The target is 8-oxo-dGTP diphosphatase from a Clostridiales bacterium.

Target sequence: MSEGHGEILVVAALIAGPPHNGLPTWLLTRRSTPGAGYGQWELPGGKVEPGESPADALVRELQEELSITARIGRRRHVLSYKYPARRVILISFEVESEEKTWQLSVHDEARFVTAAEALTLPLLPADFYLFDDLMN

Starting binder sequence: MSELERFEADLLEALFGGHEHITFRSPEAIAARIVDYMGEVFRENPDVSIDLALAAIRLVFELLGIDEEEQDRLLAEMREELERLQEEARRQ

The two are predicted to dock like this:
Amino acid sequence: MSEGHGEILVVAALIAGPPHNGLPTWLLTRRSTPGAGYGQWELPGGKVEPGESPADALVRELQEELSITARIGRRRHVLSYKYPARRVILISFEVESEEKTWQLSVHDEARFVTAAEALTLPLLPADFYLFDDLMN
Amino acid sequence: MSELERFEADLLEALFGGHEHITFRSPEAIAARIVDYMGEVFRENPDVSIDLALAAIRLVFELLGIDEEEQDRLLAEMREELERLQEEARRQ
């Protein structure tokens, strides 16, 4: 997406945890940095920067946020959500990591959740629809 | 803006415009929506270049993180469908 069209490209990681009551779980993280988004839950990820591929962006973001060396797997979703000021296009990838523990930088909690549990948390609209889709 | 860039922008609008939210669960679903949109394009102008369209579609696939092997497979399948749609539009 070029700047000036009101769209931003965002990548997010689907990191599977142990199943809970036979249902898949995914790593969800809670923002702890003061300001916008404080206390909201999100999939780890972030904006794709100019000149970056979506996969490269996700590797960079996971190193920054979780201190992991990620292996980017299958793309799962391309989700678009229109916010008042701009459209977010979110690309989700299955992600594997040799690391099984996280060093959080901008988050104060990381939790494996089912999609149903995620939908009970304060999520950004795009993340909400992503988990709504994962319920199916 | 180049003809290719304009086509790419039109494809993105066709995929995402007019919706508060929309989710594609597979590259095949994205390809299917684009083929459907191209049917509309050919009905309006059946002489639109398929090679130009496929070049723009590849740029969209790159943007959306679809890997090269999947791109090649989808573009080959899409070419066949676009050729049929274009021929149909020319007979109308």

No binding was measured; every structure and outcome here comes from computational prediction.

Would E20G strengthen how the binder grips the target? No, the predicted grip weakens. The binder's Glu20, in its strand, rests against the target's Tyr81 and forms a backbone hydrogen bond with Lys82. Glycine keeps that bond but loses the Tyr81 contact, and a backbone hydrogen bond to the target's Arg87 shifts from the binder's His19 to Gly18. Glycine's flexibility may unsettle this end of the strand. The starting design remains the parent sequence, the best so far and the base for the next step.

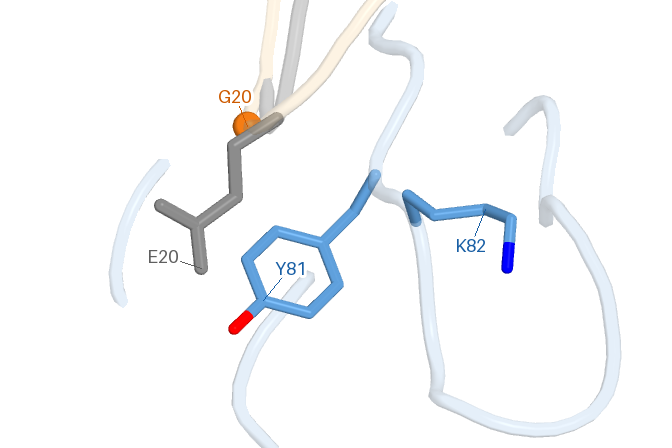
E20G beside the target's Tyr81 and Lys82, with the old side chain in gray, the new residue in orange and target residues in blue. Only one of the repeated predictions is pictured each time, with dashes for its possible hydrogen bonds; the text goes by what most predictions agree on, which may be fewer bonds.

Is predicted binding lower or higher after I66M? Neither; it is essentially the same. Ile66, in a binder loop, only grazes the target's Arg75, and methionine does likewise. Elsewhere, the binder's Glu20 loses its contact with Tyr81. Trading one hydrophobic side chain for another seems to offer the charged arginine nothing new, and the swap is not kept.

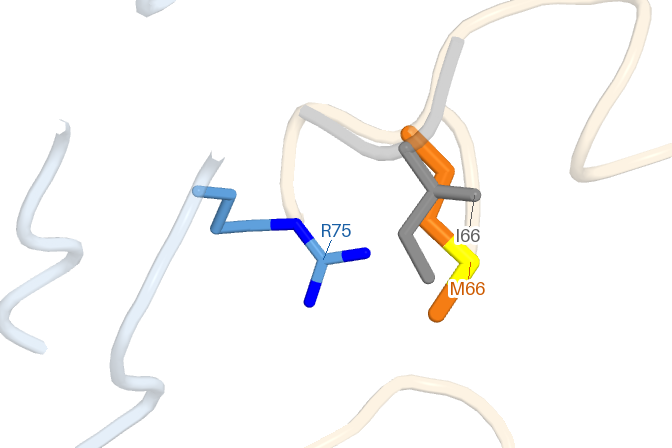
I66M with the target's Arg75.

Does T23I make the binder bind the target better? Yes, predicted binding goes up. Thr23, in the binder's strand, lies against the target's His77. Isoleucine holds that contact and also reaches Leu79 and Asp133. It branches close to the backbone, as threonine does, which suits a strand, but it is larger and nonpolar, so it probably covers this patch more fully. The design with T23I becomes the parent sequence.

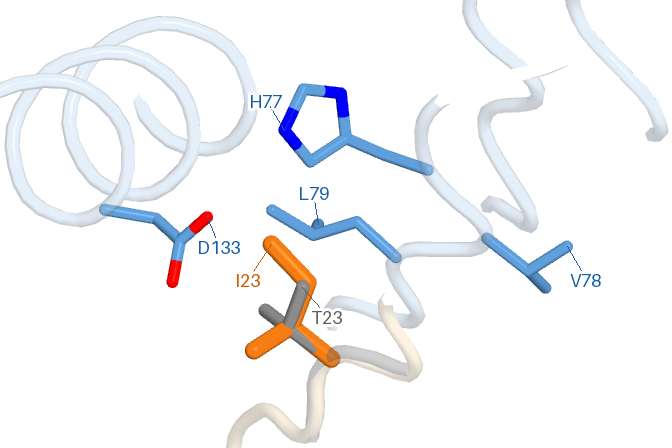
T23I with the target's His77, Val78, Leu79 and Asp133.

Would L63I tighten the binder's hold? No, the modelled hold stays roughly where it was. Leu63, in the binder's third helix, sits against the target's Leu9. Isoleucine touches both Leu9 and Met1, but Met1 is at the very end of the target chain and may be too mobile to offer much support. Leucine stays.

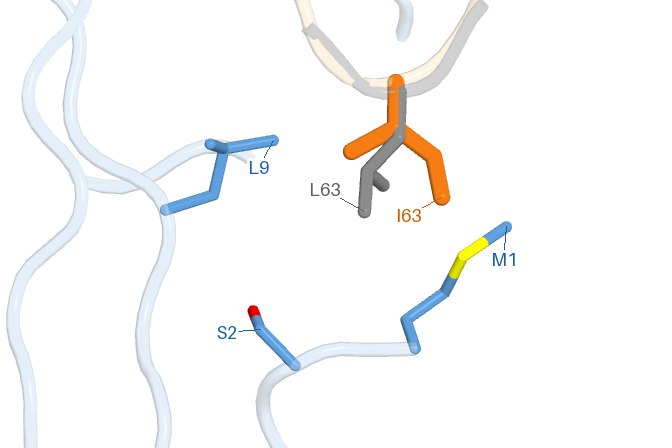
L63I with the target's Met1, Ser2 and Leu9.

Is binding expected to be lower or higher after I22E? Lower. The binder's Ile22 pairs with the target's Ser80 through a backbone hydrogen bond, and glutamate preserves it, so the contacts do not explain the drop. One possibility is that isoleucine's branched, hydrophobic side chain steadies the binder's strand better than a charged one does. The parent sequence is unchanged.

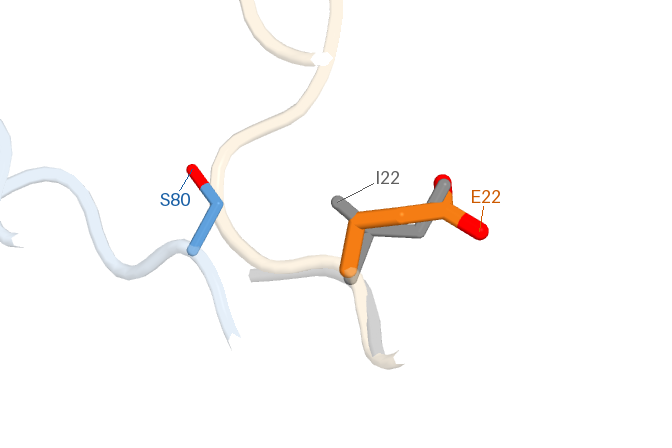
I22E with the target's Ser80.

Does E20D make for better binding? No, predicted binding stays about the same. Aspartate retains the negative charge and the backbone bond to the target's Lys82, but the shorter side chain no longer rests on Tyr81. That contact therefore looks dispensable, and its loss alone is unlikely to explain the result with glycine. The swap is set aside.

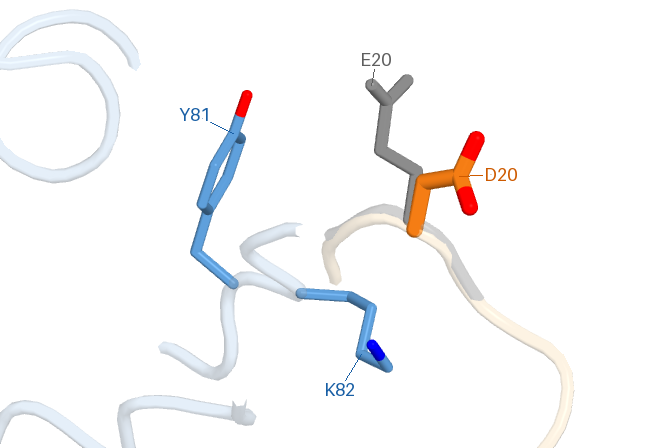
E20D with the target's Tyr81 and Lys82.

Would L12S give the binder a firmer grip? No, the computed grip hardly changes. Leu12, in the binder's first helix, just brushes the target's Met1, while serine brushes Glu7 instead. A large hydrophobic side chain gives way to a small polar one at no clear cost, which suggests that this position lies on the fringe of the interface. Leu12 is retained.

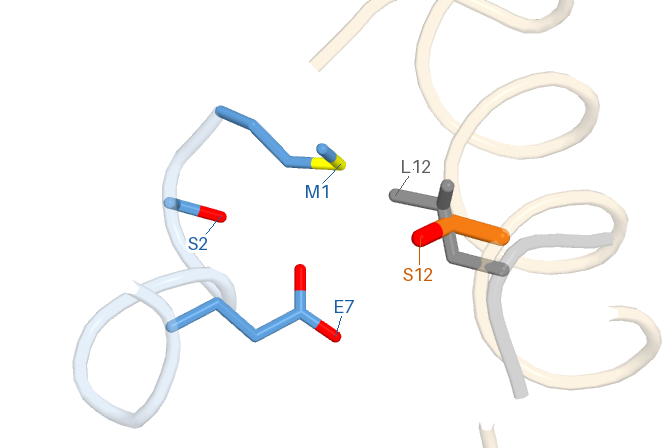
L12S with the target's Met1, Ser2 and Glu7.

Is predicted binding lower or higher after R25F? Much lower. Arg25, in the loop after the binder's strand, lies against the target's Asp133 and forms a salt bridge with it. Phenylalanine touches Asp133 and His77 but has no charge to pair with the carboxylate, and the binder's Ile23 also loses contact with Asp133. The likely cost is a broken charge pair, with a nonpolar ring left beside an acidic group. Arginine stays.

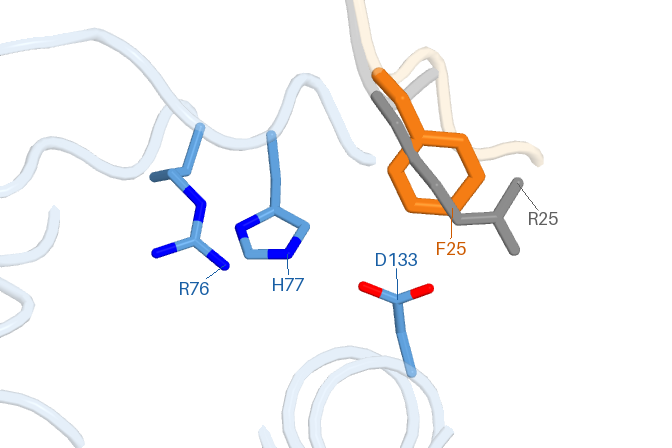
R25F with the target's Arg76, His77 and Asp133.

Does F24L help the binder bind? No, it is predicted to bind worse. The backbone hydrogen bond between the binder's strand residue 24 and the target's Val78 survives, but neighbouring contacts suffer. The binder's Ile30 comes away from Val78, and its Arg25 lies less closely against Asp133, though the salt bridge remains. The aromatic ring may support the arrangement of these residues in a way that the smaller leucine cannot. The swap is dropped.

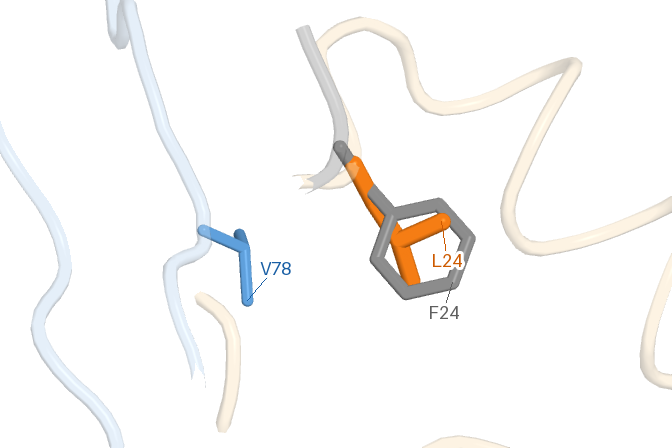
F24L with the target's Val78.

Would L12V strengthen the grip? No, it stays roughly level in the prediction. Valine settles against the target's Met1, which leucine only skims, while the binder's Ile23 loses its contact with His77. With serine and valine both making little difference, position 12 appears to contribute little to the interface. The parent sequence stands.

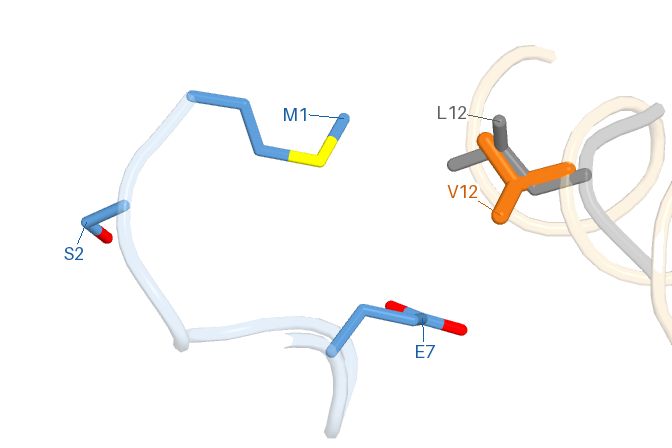
L12V with the target's Met1, Ser2 and Glu7.

Is modelled binding lower or higher after E20L? Lower. Leucine keeps both the contact with the target's Tyr81 and the backbone bond to Lys82, so no lost contact accounts for the decline. Since glutamate and aspartate fare better than glycine and leucine, this end of the binder's strand may prefer a charged side chain that interacts well with water. Glu20 remains.

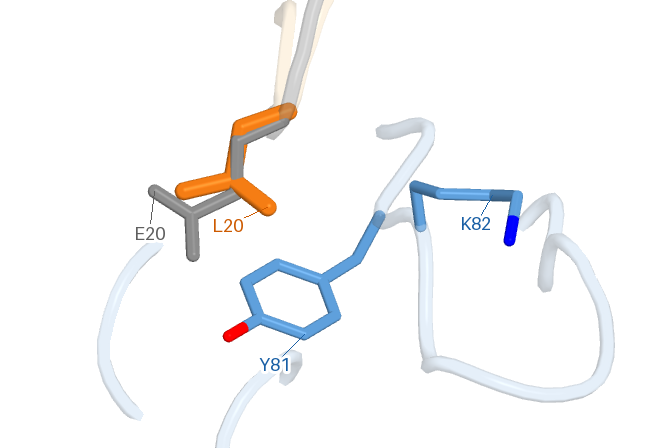
E20L with the target's Tyr81 and Lys82.

Does I23N improve binding? No, binding is expected to be worse. Asparagine still touches the target's Leu79 and makes a hydrogen bond to Asp133, but gives up isoleucine's snug fit against His77 and Asp133. Farther away, the binder's Glu70 gains a salt bridge with the target's Arg75. The new polar contacts apparently fail to compensate. As with threonine, a polar side chain seems to serve this patch less well than isoleucine, which stays.

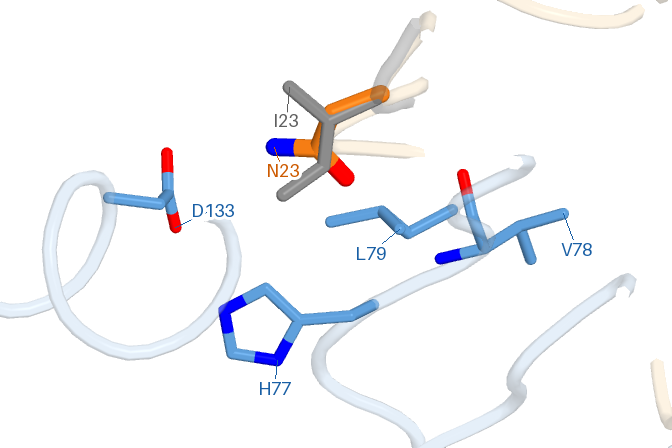
I23N with the target's His77, Val78, Leu79 and Asp133.

Would I22H strengthen the binder's hold on the target? No, it weakens the predicted hold. The backbone bond to the target's Ser80 is again intact, and the contacts give no reason for the loss. Histidine and glutamate are both more polar than isoleucine and lack its branch next to the backbone, so both may support the strand less well. This step is not carried forward.

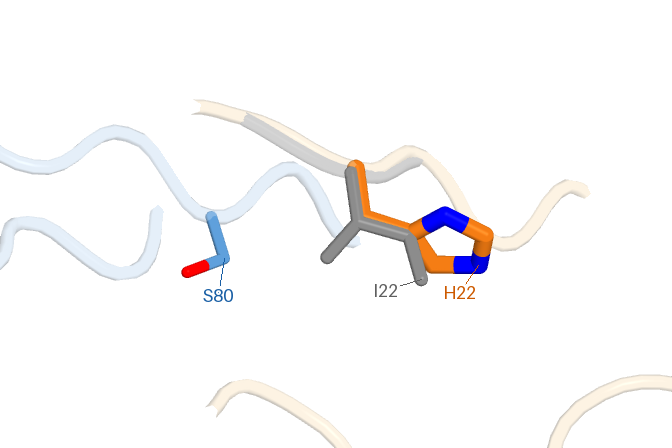
I22H with the target's Ser80.

Is computed binding lower or higher after E20K? Neither; it is essentially unchanged. Lysine rests on the target's Tyr81 and keeps the backbone bond to Lys82, just as glutamate does. Reversing the charge has little effect, which argues against a specific electrostatic pairing and fits the idea that a charged residue of either sign is comfortable here. The parent sequence keeps glutamate.

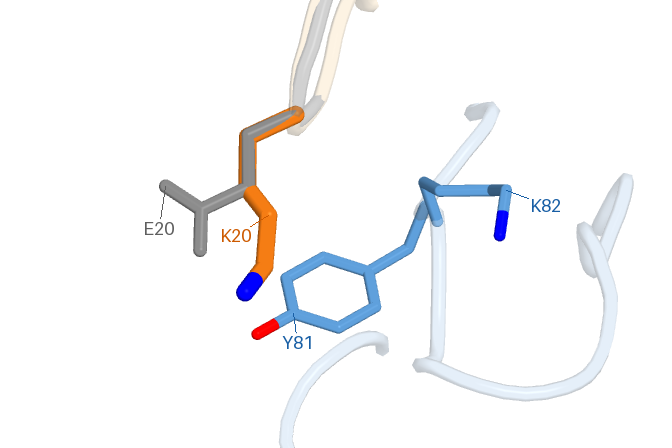
E20K with the target's Tyr81 and Lys82.

Does I66E make the binder bind better? Yes, binding rises in the prediction. Where isoleucine only grazes the target's Arg75, glutamate forms a salt bridge with it. The binder's Leu64 also gains a backbone hydrogen bond to Arg75, while its Pro27 eases away from that residue. Unlike methionine, glutamate complements the arginine's charge, and it may hold the side chain where the binder's backbone can engage it too. I66E joins T23I in the parent sequence.

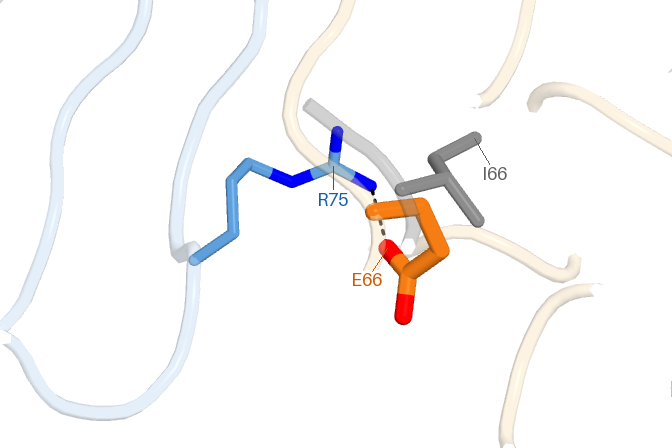
I66E with the target's Arg75.

Would F24Y tighten the grip? No, the expected grip stays roughly where it was. Tyrosine keeps the backbone bond to the target's Val78, and its hydroxyl adds no new contact. The neighbouring contacts lost with leucine are preserved, which supports the inference that an aromatic ring is what this strand position needs. Phe24 stays.

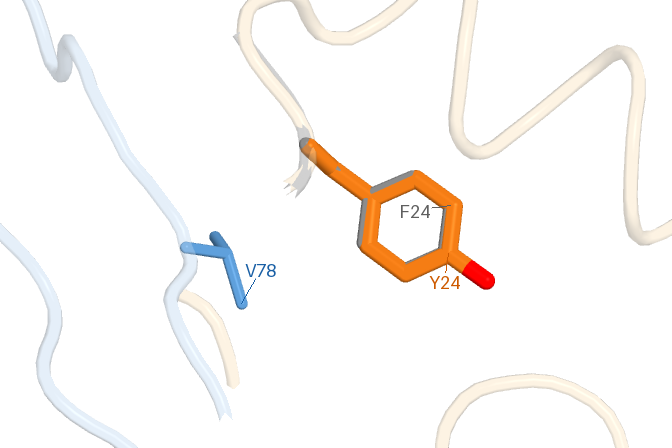
F24Y with the target's Val78.

Is predicted binding lower or higher after E5D? Neither; it is much the same. Position 5, in the binder's first helix, has no lasting contact with the target as either glutamate or aspartate. The binder's Leu12 now leans on the target's Met1, but once again a contact with that terminal residue brings no clear benefit. The swap is not adopted.

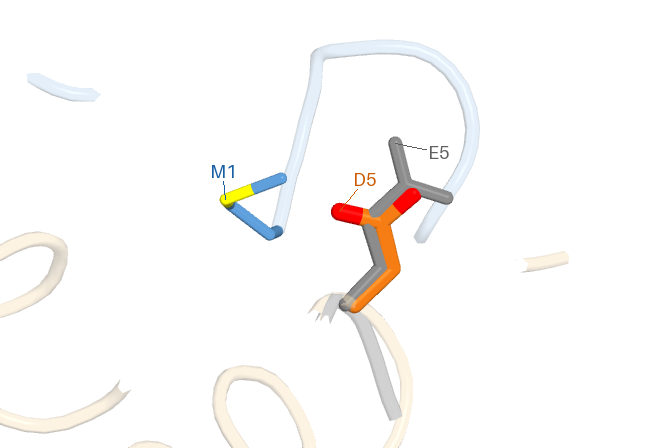
E5D with the target's Met1.

Does P27G make the binder bind the target better? Yes, modelled binding goes up. Pro27, in the binder's second helix, makes only glancing contact with the target's Arg75 in the parent sequence, and the same is true of glycine, so the contacts leave the gain unexplained. Removing the rigid proline ring might let the helix settle differently or give Arg75 more room. P27G is carried into the parent sequence.

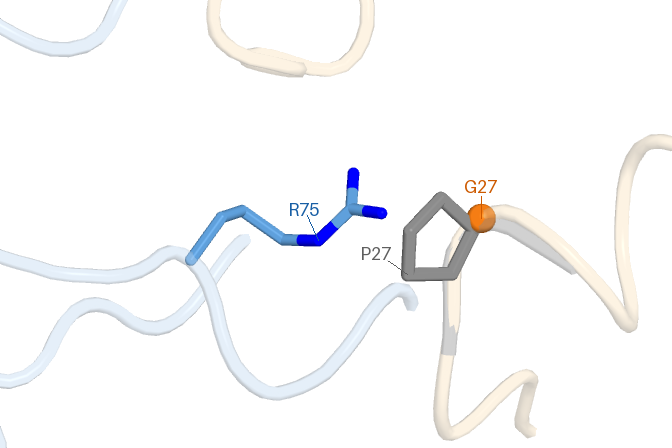
P27G with the target's Arg75.

Would E66G strengthen the binder's grip? No, the predicted grip stays about level. Glycine loses the salt bridge to the target's Arg75 and scarcely touches it, but the binder's Glu70 forms a salt bridge with that arginine instead. This replacement may explain why removing a useful glutamate costs so little: Arg75 still has an acidic partner. The parent sequence keeps Glu66.

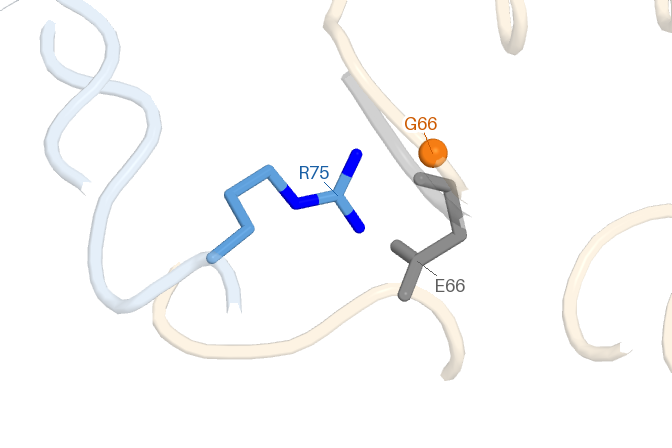
E66G with the target's Arg75.

The best design overall carries T23I/P27G/I66E. It is predicted to bind far better than the starting design, and its interface is modelled with confidence.

Final binder sequence: MSELERFEADLLEALFGGHEHIIFRSGEAIAARIVDYMGEVFRENPDVSIDLALAAIRLVFELLGEDEEEQDRLLAEMREELERLQEEARRQ

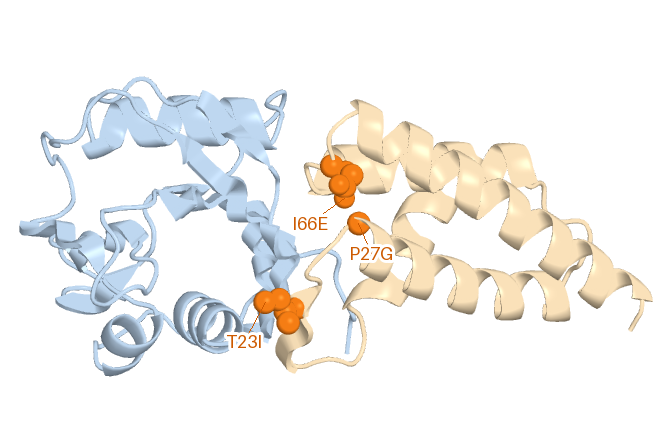
The whole final complex, with the target in pale blue, the binder in pale orange and the side chains that differ from the start as orange spheres.

What does this target want from a binder? The predictions favor a strand that pairs with the target's own, with binder residues 20, 22 and 24 making backbone hydrogen bonds to Lys82, Ser80 and Val78. Along that strand they favor a charged side chain of either sign at 20, isoleucine at 22, an aromatic ring at 24, and isoleucine at 23 to cover the target's His77, Leu79 and Asp133. They also favor charge partners beside the strand: the binder's Arg25 for the target's Asp133, and an acidic residue for the target's Arg75, supplied by Glu66 or possibly Glu70. With Glu66 present, glycine is preferred to proline at 27.

Other binder residues carry the rest of the modelled interface. Phe16 lies against the target's Val78, Ser80, Arg87 and Ile89, His21 against Tyr81 and Tyr129, and Ile30 and Leu64 against Val78. The backbones of Phe16 and His19 bond to Arg87, and that of Leu64 to Arg75. None of these was swapped, so their preferences are untested. Position 63 takes leucine or isoleucine against the target's Leu9, and the swaps at binder positions 5 and 12 make little difference.

The predictions argue most strongly against trading Arg25 for a nonpolar ring. They also disfavor glycine or leucine at 20, polar replacements at 22 and 23, and leucine at 24, and they offer little reward for added contact with the target's Met1.